The target is a bacterial protein of the glyoxalase/bleomycin resistance protein/dioxygenase superfamily.

Target sequence: MRPPTIVQATPRSGSSSGAQVSYHGLHRGSARSRVTGGAGWDDGGMNEEVIPILRVADAATAVEWYERLGFAAQWEHRFEPGLPAFVEVARGALKLFLSEHEGDARPDTLVYLRVRDLDAVAEAFGAQIEHADWGREIELRDPDGNRLRVGAPPA

Starting minibinder: NSEREREIARIAKDMRKMIKALEDFVSKAPGAKEFTAEELVAILKRSLSYVRRLPKSKEVYKLAARIIALVAKALGITIPQLYLKFKASQ

Nothing here was measured in the laboratory: all structures and effects on binding are computational predictions.

## Variant 1: Y61L and A65E

Together, Y61L and A65E in binder helix 3 leave the modelled interaction essentially unchanged. Although the binder shifts, Leu61 lies against target Gly82 and Leu83 as the tyrosine did, and Glu65 keeps the alanine's contact with target Pro84. The starting design remains the current lead.

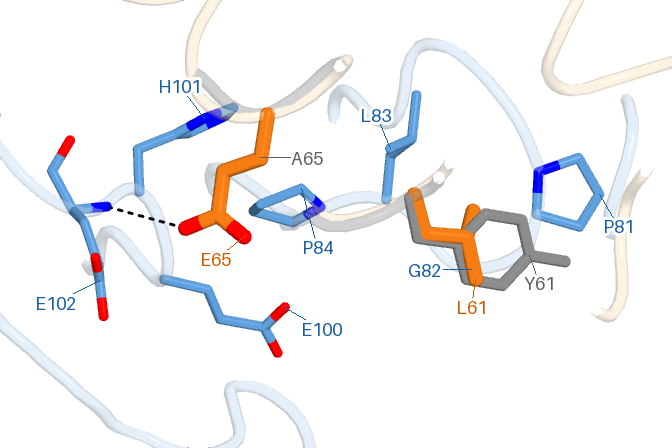
Y61L and A65E near target Gly82, Leu83 and Pro84, with old side chains gray, new ones orange and target residues blue. In every panel, a dashed line is a polar contact in that particular model; a bond that most other predictions lack is treated as absent in the text.

## Variant 2: I68V

The helix 3 mutation I68V is expected to hurt. Valine still meets Phe79, in a target loop, and also touches target His101. It is one carbon smaller than isoleucine, however, and may fill the space beside the phenyl ring less well.

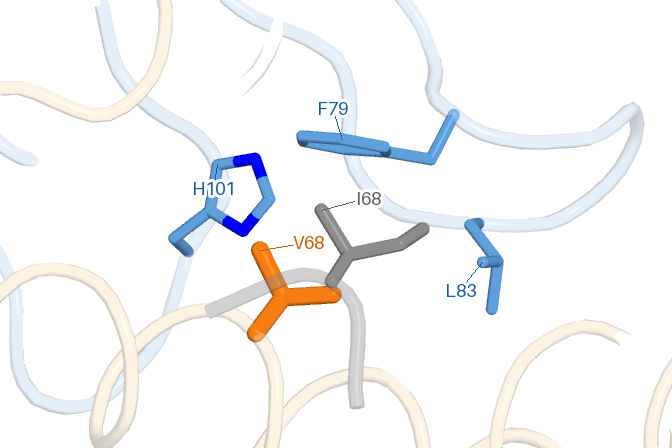
I68V beside target Phe79, Leu83 and His101.

## Variant 3: V51K and I79S

With V51K in helix 2 and I79S in helix 4, the modelled interface deteriorates sharply. Lys51 keeps the valine's contacts with target Glu80 and Leu83 and hydrogen-bonds to the backbone of target Pro81. Ser79 stays against target His101 but trades packing for hydrogen bonds at target Asp104. The binder shifts, and its Phe86 leaves target Phe79, so the new bonds apparently cannot make up for lost nonpolar contact.

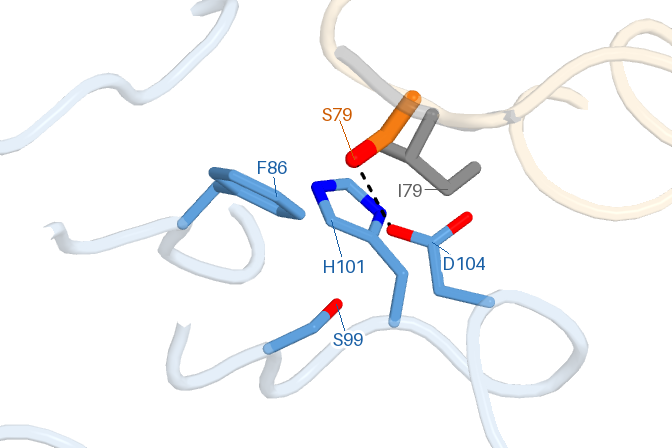
I79S near target His101 and Asp104.

## Variant 4: L48K and L75F

The calculation strongly disfavors L48K in helix 2 combined with L75F in helix 3. Binder Leu48 normally rests against target Phe79 and Glu80, whereas Leu75 has no lasting target contact. The variant cannot be placed reliably. A charge beside the aromatic ring is a plausible cause, but neither mutation is tested alone.

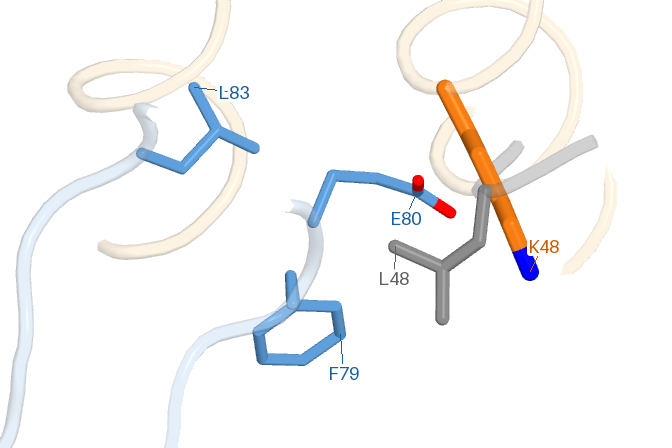
L48K with target Phe79, Glu80 and Leu83.

## Variant 5: L48P and L75V

Changing the same positions through L48P and L75V makes the modelled interaction much weaker. Again, no dependable binding arrangement emerges. Proline removes the leucine that met target Phe79 and may distort helix 2, though the mutation at binder position 75 could also contribute.

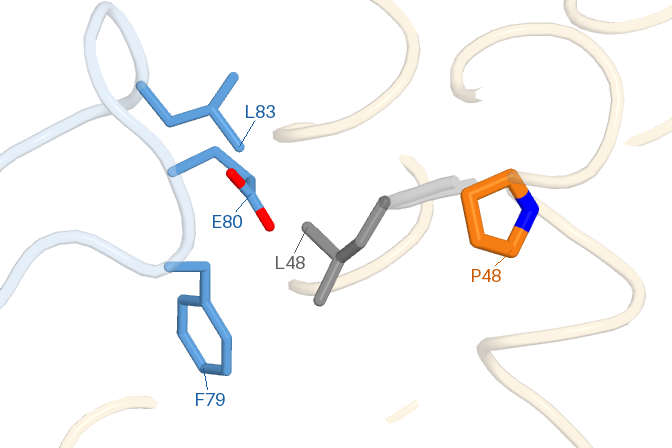
L48P overlaid on the earlier pose, near target Phe79 and Glu80.

## Variant 6: L44Y

L44Y, in helix 2, is expected to hurt badly. The leucine touches target Phe79, while with tyrosine the binder's position becomes uncertain. A larger, rigid ring may not fit here.

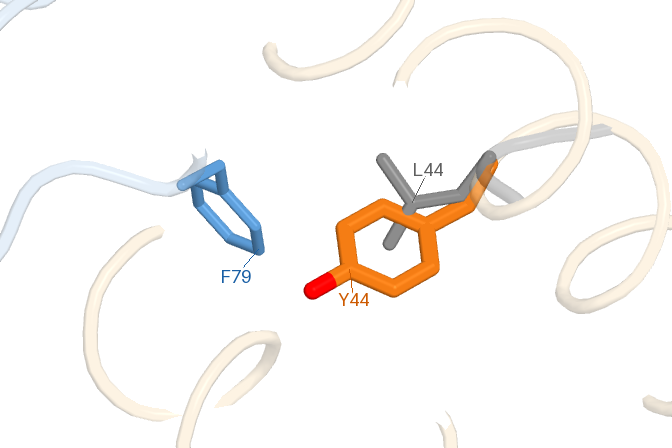
L44Y overlaid on the earlier pose, beside target Phe79.

## Variant 7: P80Y

With P80Y in helix 4, the modelled interface improves. Proline touched only target Phe86, but tyrosine reaches Trp75, Phe86 and Phe97 on the target's strands. Its broad ring probably suits this aromatic patch by covering more of it. Nearby, binder Tyr83 gives up target Phe79 and gains Trp75. This variant becomes the current lead.

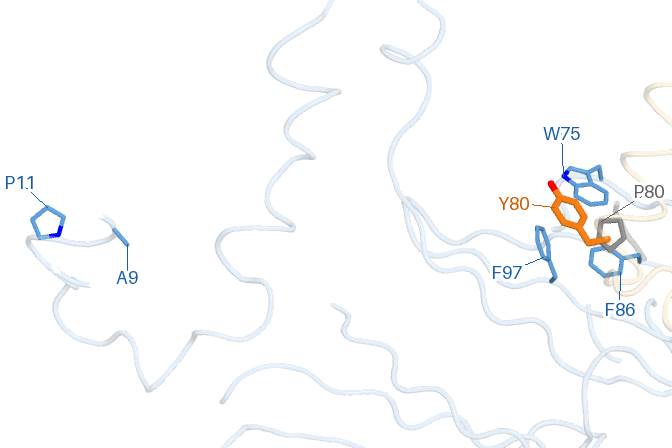
P80Y among target Trp75, Phe86 and Phe97.

## Variant 8: T78K and L82A

Pairing the loop mutation T78K with L82A in helix 4 is heavily disfavored by the calculation. Binder Thr78 only grazed target Asp104, while Leu82 sat against target Phe79. The binder now docks differently, with its Lys78 on Phe79 and its Ala82 on target Trp75 and His77. Losing the leucine's bulk may help unseat it.

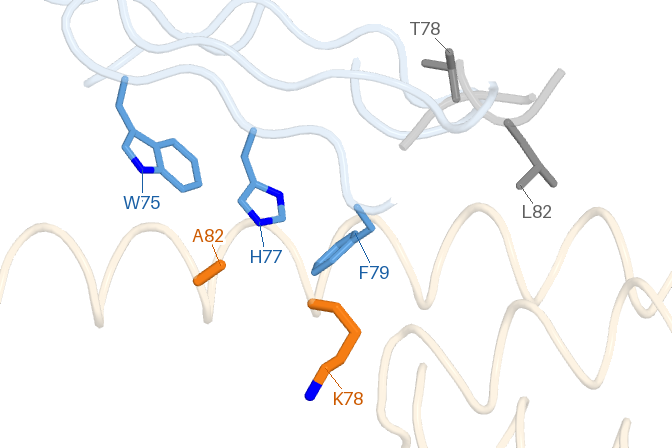
T78K and L82A with target Trp75, His77 and Phe79.

## Variant 9: R66A and I68E

The modelled interaction gets far weaker when helix 3 carries R66A and I68E. In the current lead, Arg66 forms a salt bridge with target Glu102, which alanine cannot make. Glu68 keeps the isoleucine's contacts with target Phe79 and His101 and hydrogen-bonds to the histidine, while packing elsewhere is reshuffled. Both the lost bridge and a partly buried charge could be costly.

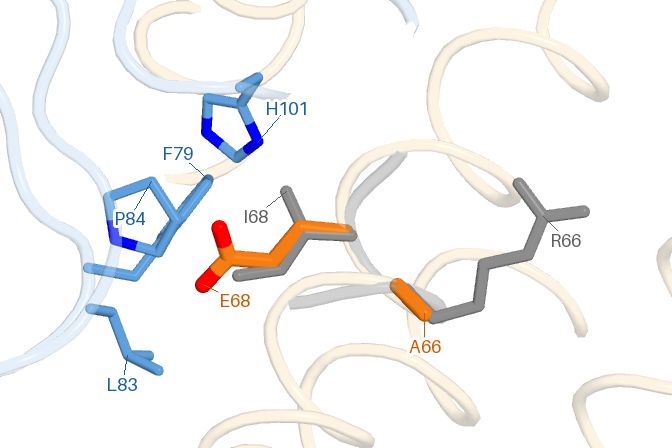
R66A and I68E with target Phe79 and His101.

## Variant 10: I68N

On its own, I68N is expected to hurt severely. Where isoleucine pressed against target Phe79 and His101, asparagine merely brushes Phe79 and Leu83, and binder Tyr83 loses target Trp75. This suggests that position 68 needs nonpolar surface.

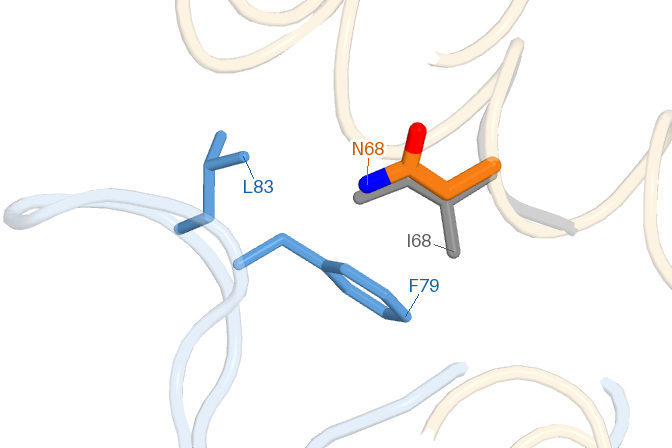
I68N near target Phe79 and Leu83.

## Variant 11: I68Y

I68Y causes the modelled interface to deteriorate greatly. The isoleucine's fit against target Phe79 and His101 gives way to a complex that cannot be predicted with confidence. Taken with the valine result, this implies that size and shape matter alongside hydrophobicity.

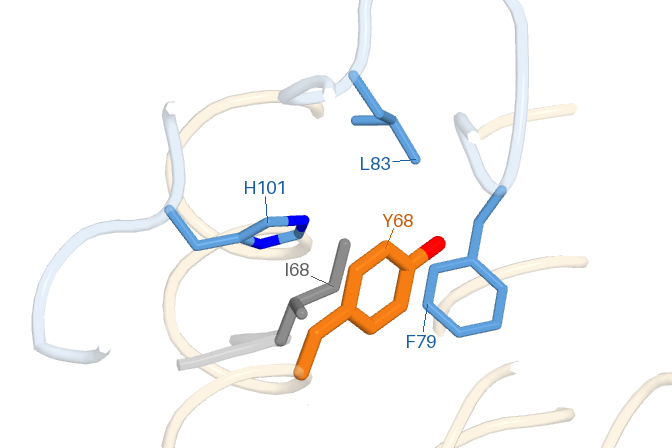
I68Y with target Phe79, Leu83 and His101.

## Variant 12: Y61E and L82S

Y61E in helix 3 plus L82S in helix 4 is strongly disfavored by the calculation. Polar side chains replace those that covered target Gly82 and Leu83 and target Phe79, respectively, and the binder finds no reliable placement. Stripping two contacts from the same target loop is a likely reason, though their shares are unknown.

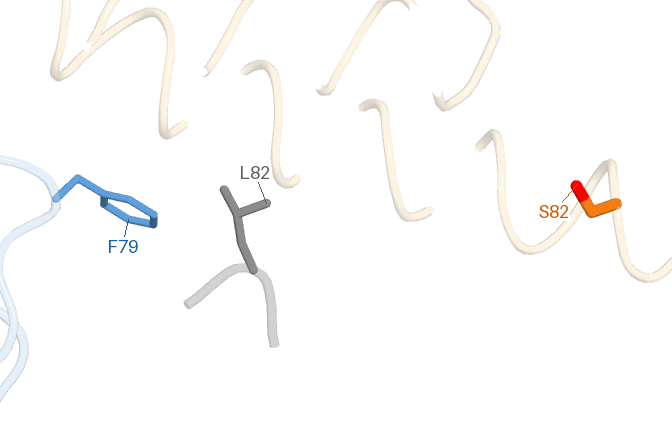
L82S overlaid on the earlier pose, beside target Phe79.

## Variant 13: R66P

After R66P, the modelled interaction gets weaker. The salt bridge to target Glu102 disappears, and binder Ala69 also loses that residue. Proline may disturb helix 3 as well. In the shifted pose, binder Tyr61 hydrogen-bonds to the backbone of target Pro81, apparently without covering the loss.

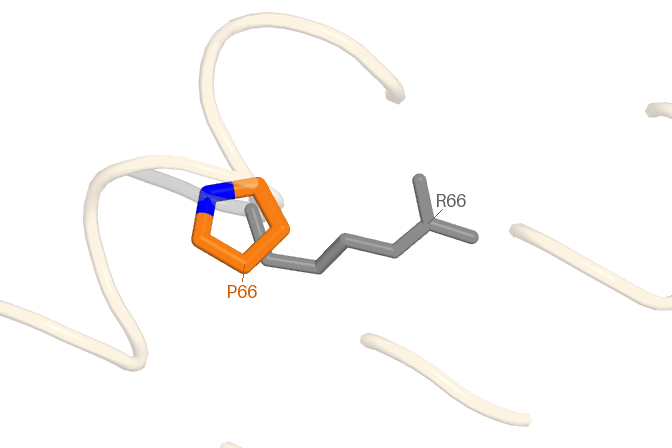
R66P, with no target residue close enough to be drawn.

## Variant 14: I79R

The helix 4 mutation I79R is expected to hurt a great deal. Isoleucine lay against target His101 and Asp104, and arginine makes a hydrogen bond to the first and a salt bridge to the second. Binder Leu44 and Tyr83 also regain target Phe79. However, binder Ala64 loses target Leu83, and binder Arg66 and Ala69 lose target Glu102, so the attractive local chemistry seems to come at the expense of helix 3.

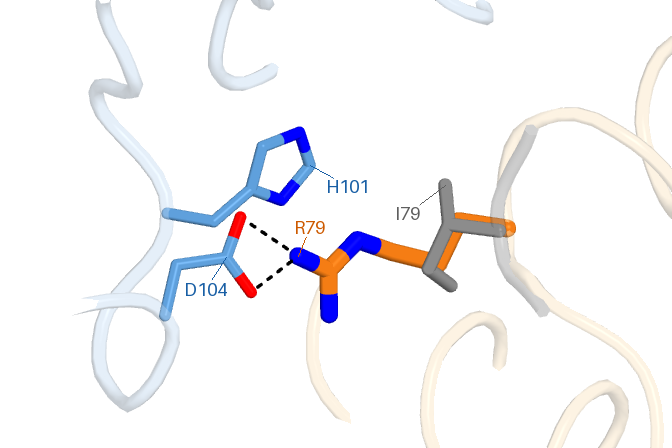
I79R beside target His101 and Asp104.

## Variant 15: Y83I and F86Y

The calculation favors Y83I with F86Y, both in helix 4. Binder Tyr83 touched target Trp75 and His77; after a shift in pose, Ile83 nestles against target His77, Phe79 and Phe86. Binder Tyr86 keeps the phenylalanine's contact with target Phe79. The branched isoleucine may fit better among these rings, but the credit belongs to the pair. Both mutations join P80Y in the current lead.

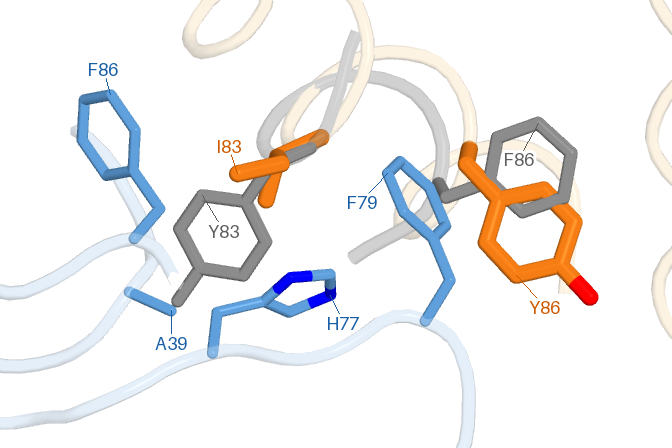
Y83I and F86Y with target His77, Phe79 and Phe86.

## Variant 16: L82R

With L82R, the modelled interaction becomes much weaker. The leucine adjoined target Phe79, and with arginine no trustworthy pose is found. A long, charged side chain probably suits this nonpolar contact poorly.

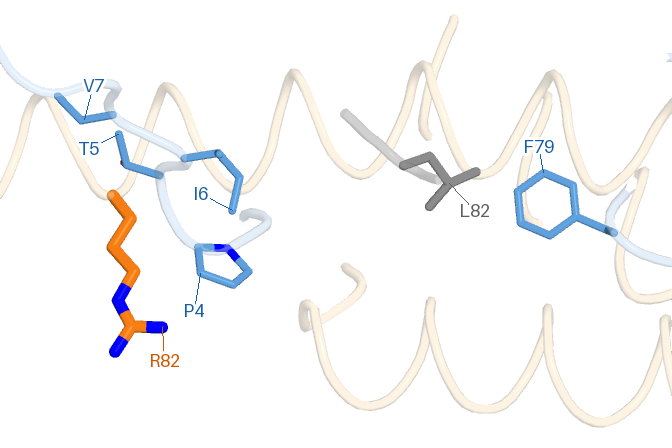
L82R overlaid on the earlier pose, near target Phe79 and Pro4 to Val7.

## Variant 17: I68K and A69E

The modelled interface deteriorates when I68K accompanies A69E in helix 3. Lys68 keeps target Phe79 and hydrogen-bonds to target His101, but Glu69 only skims target Glu102, where alanine sat snugly. The binder shifts, losing its Arg66 salt bridge and the contacts of its Ala64 and Ala65 with target Leu83 and Pro84. Repulsion between the glutamates may contribute.

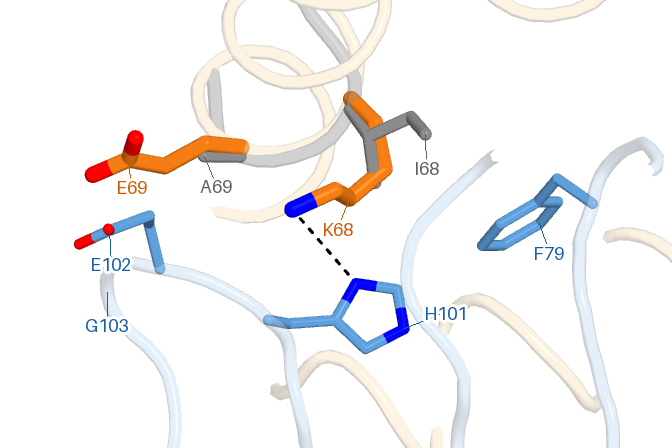
I68K and A69E near target Phe79, His101 and Glu102.

## Variant 18: I68S and A69R

Combining I68S with A69R is expected to hurt. Serine scarcely reaches the isoleucine's partner, target Phe79. Arg69 forms a salt bridge with target Glu102, but binder Arg66 loses its own as the pose shifts. The variant thus seems to swap one bridge for another while giving up packing.

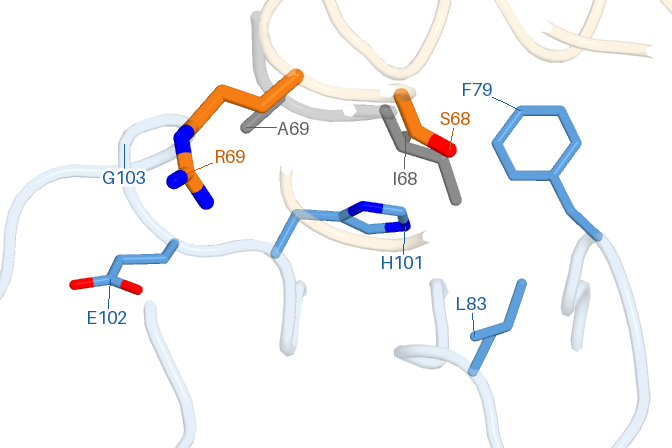
I68S and A69R near target Phe79 and Glu102.

## What this target wants

The best design overall is variant 15, which carries P80Y, Y83I and F86Y. Its modelled interaction is far stronger than that of the starting design, and its interface is predicted with confidence.

Final sequence: NSEREREIARIAKDMRKMIKALEDFVSKAPGAKEFTAEELVAILKRSLSYVRRLPKSKEVYKLAARIIALVAKALGITIYQLILKYKASQ

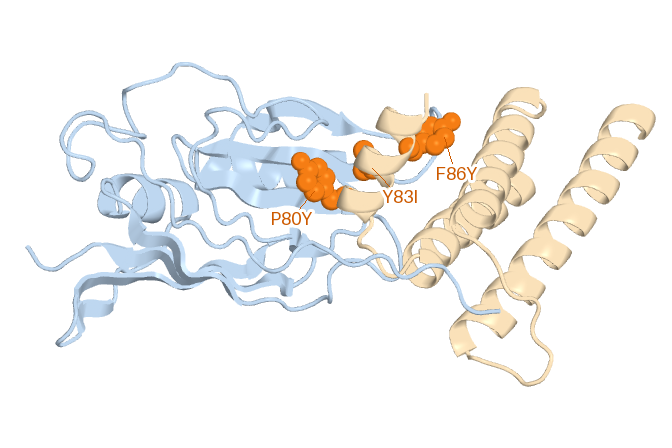
The final complex, with the target pale blue, the binder pale orange and side chains that differ from the start as orange spheres.

The predictions favor a binder that surrounds target Phe79 with hydrophobic side chains from three helices: Leu48, Ile68, Leu82, Ile83 and the ring of Tyr86. They also favor an aromatic residue at binder position 80, facing target Trp75, Phe86 and Phe97, and isoleucine at position 79, against target His101 and Asp104. Charge appears well placed at binder Arg52 and Arg66, which pair with target Glu80 and Glu102, although Arg52 is never varied. Binder positions 61 and 65 show some tolerance.

The calculations argue against polar or charged replacements for the nonpolar residues around target Phe79, tyrosine at binder positions 44 or 68, and proline at helical positions 48 or 66, though several of these are seen only in pairs. Binder position 68 is especially exacting, as even valine is disfavored. A new hydrogen bond or salt bridge is not expected to help when it costs established contacts elsewhere.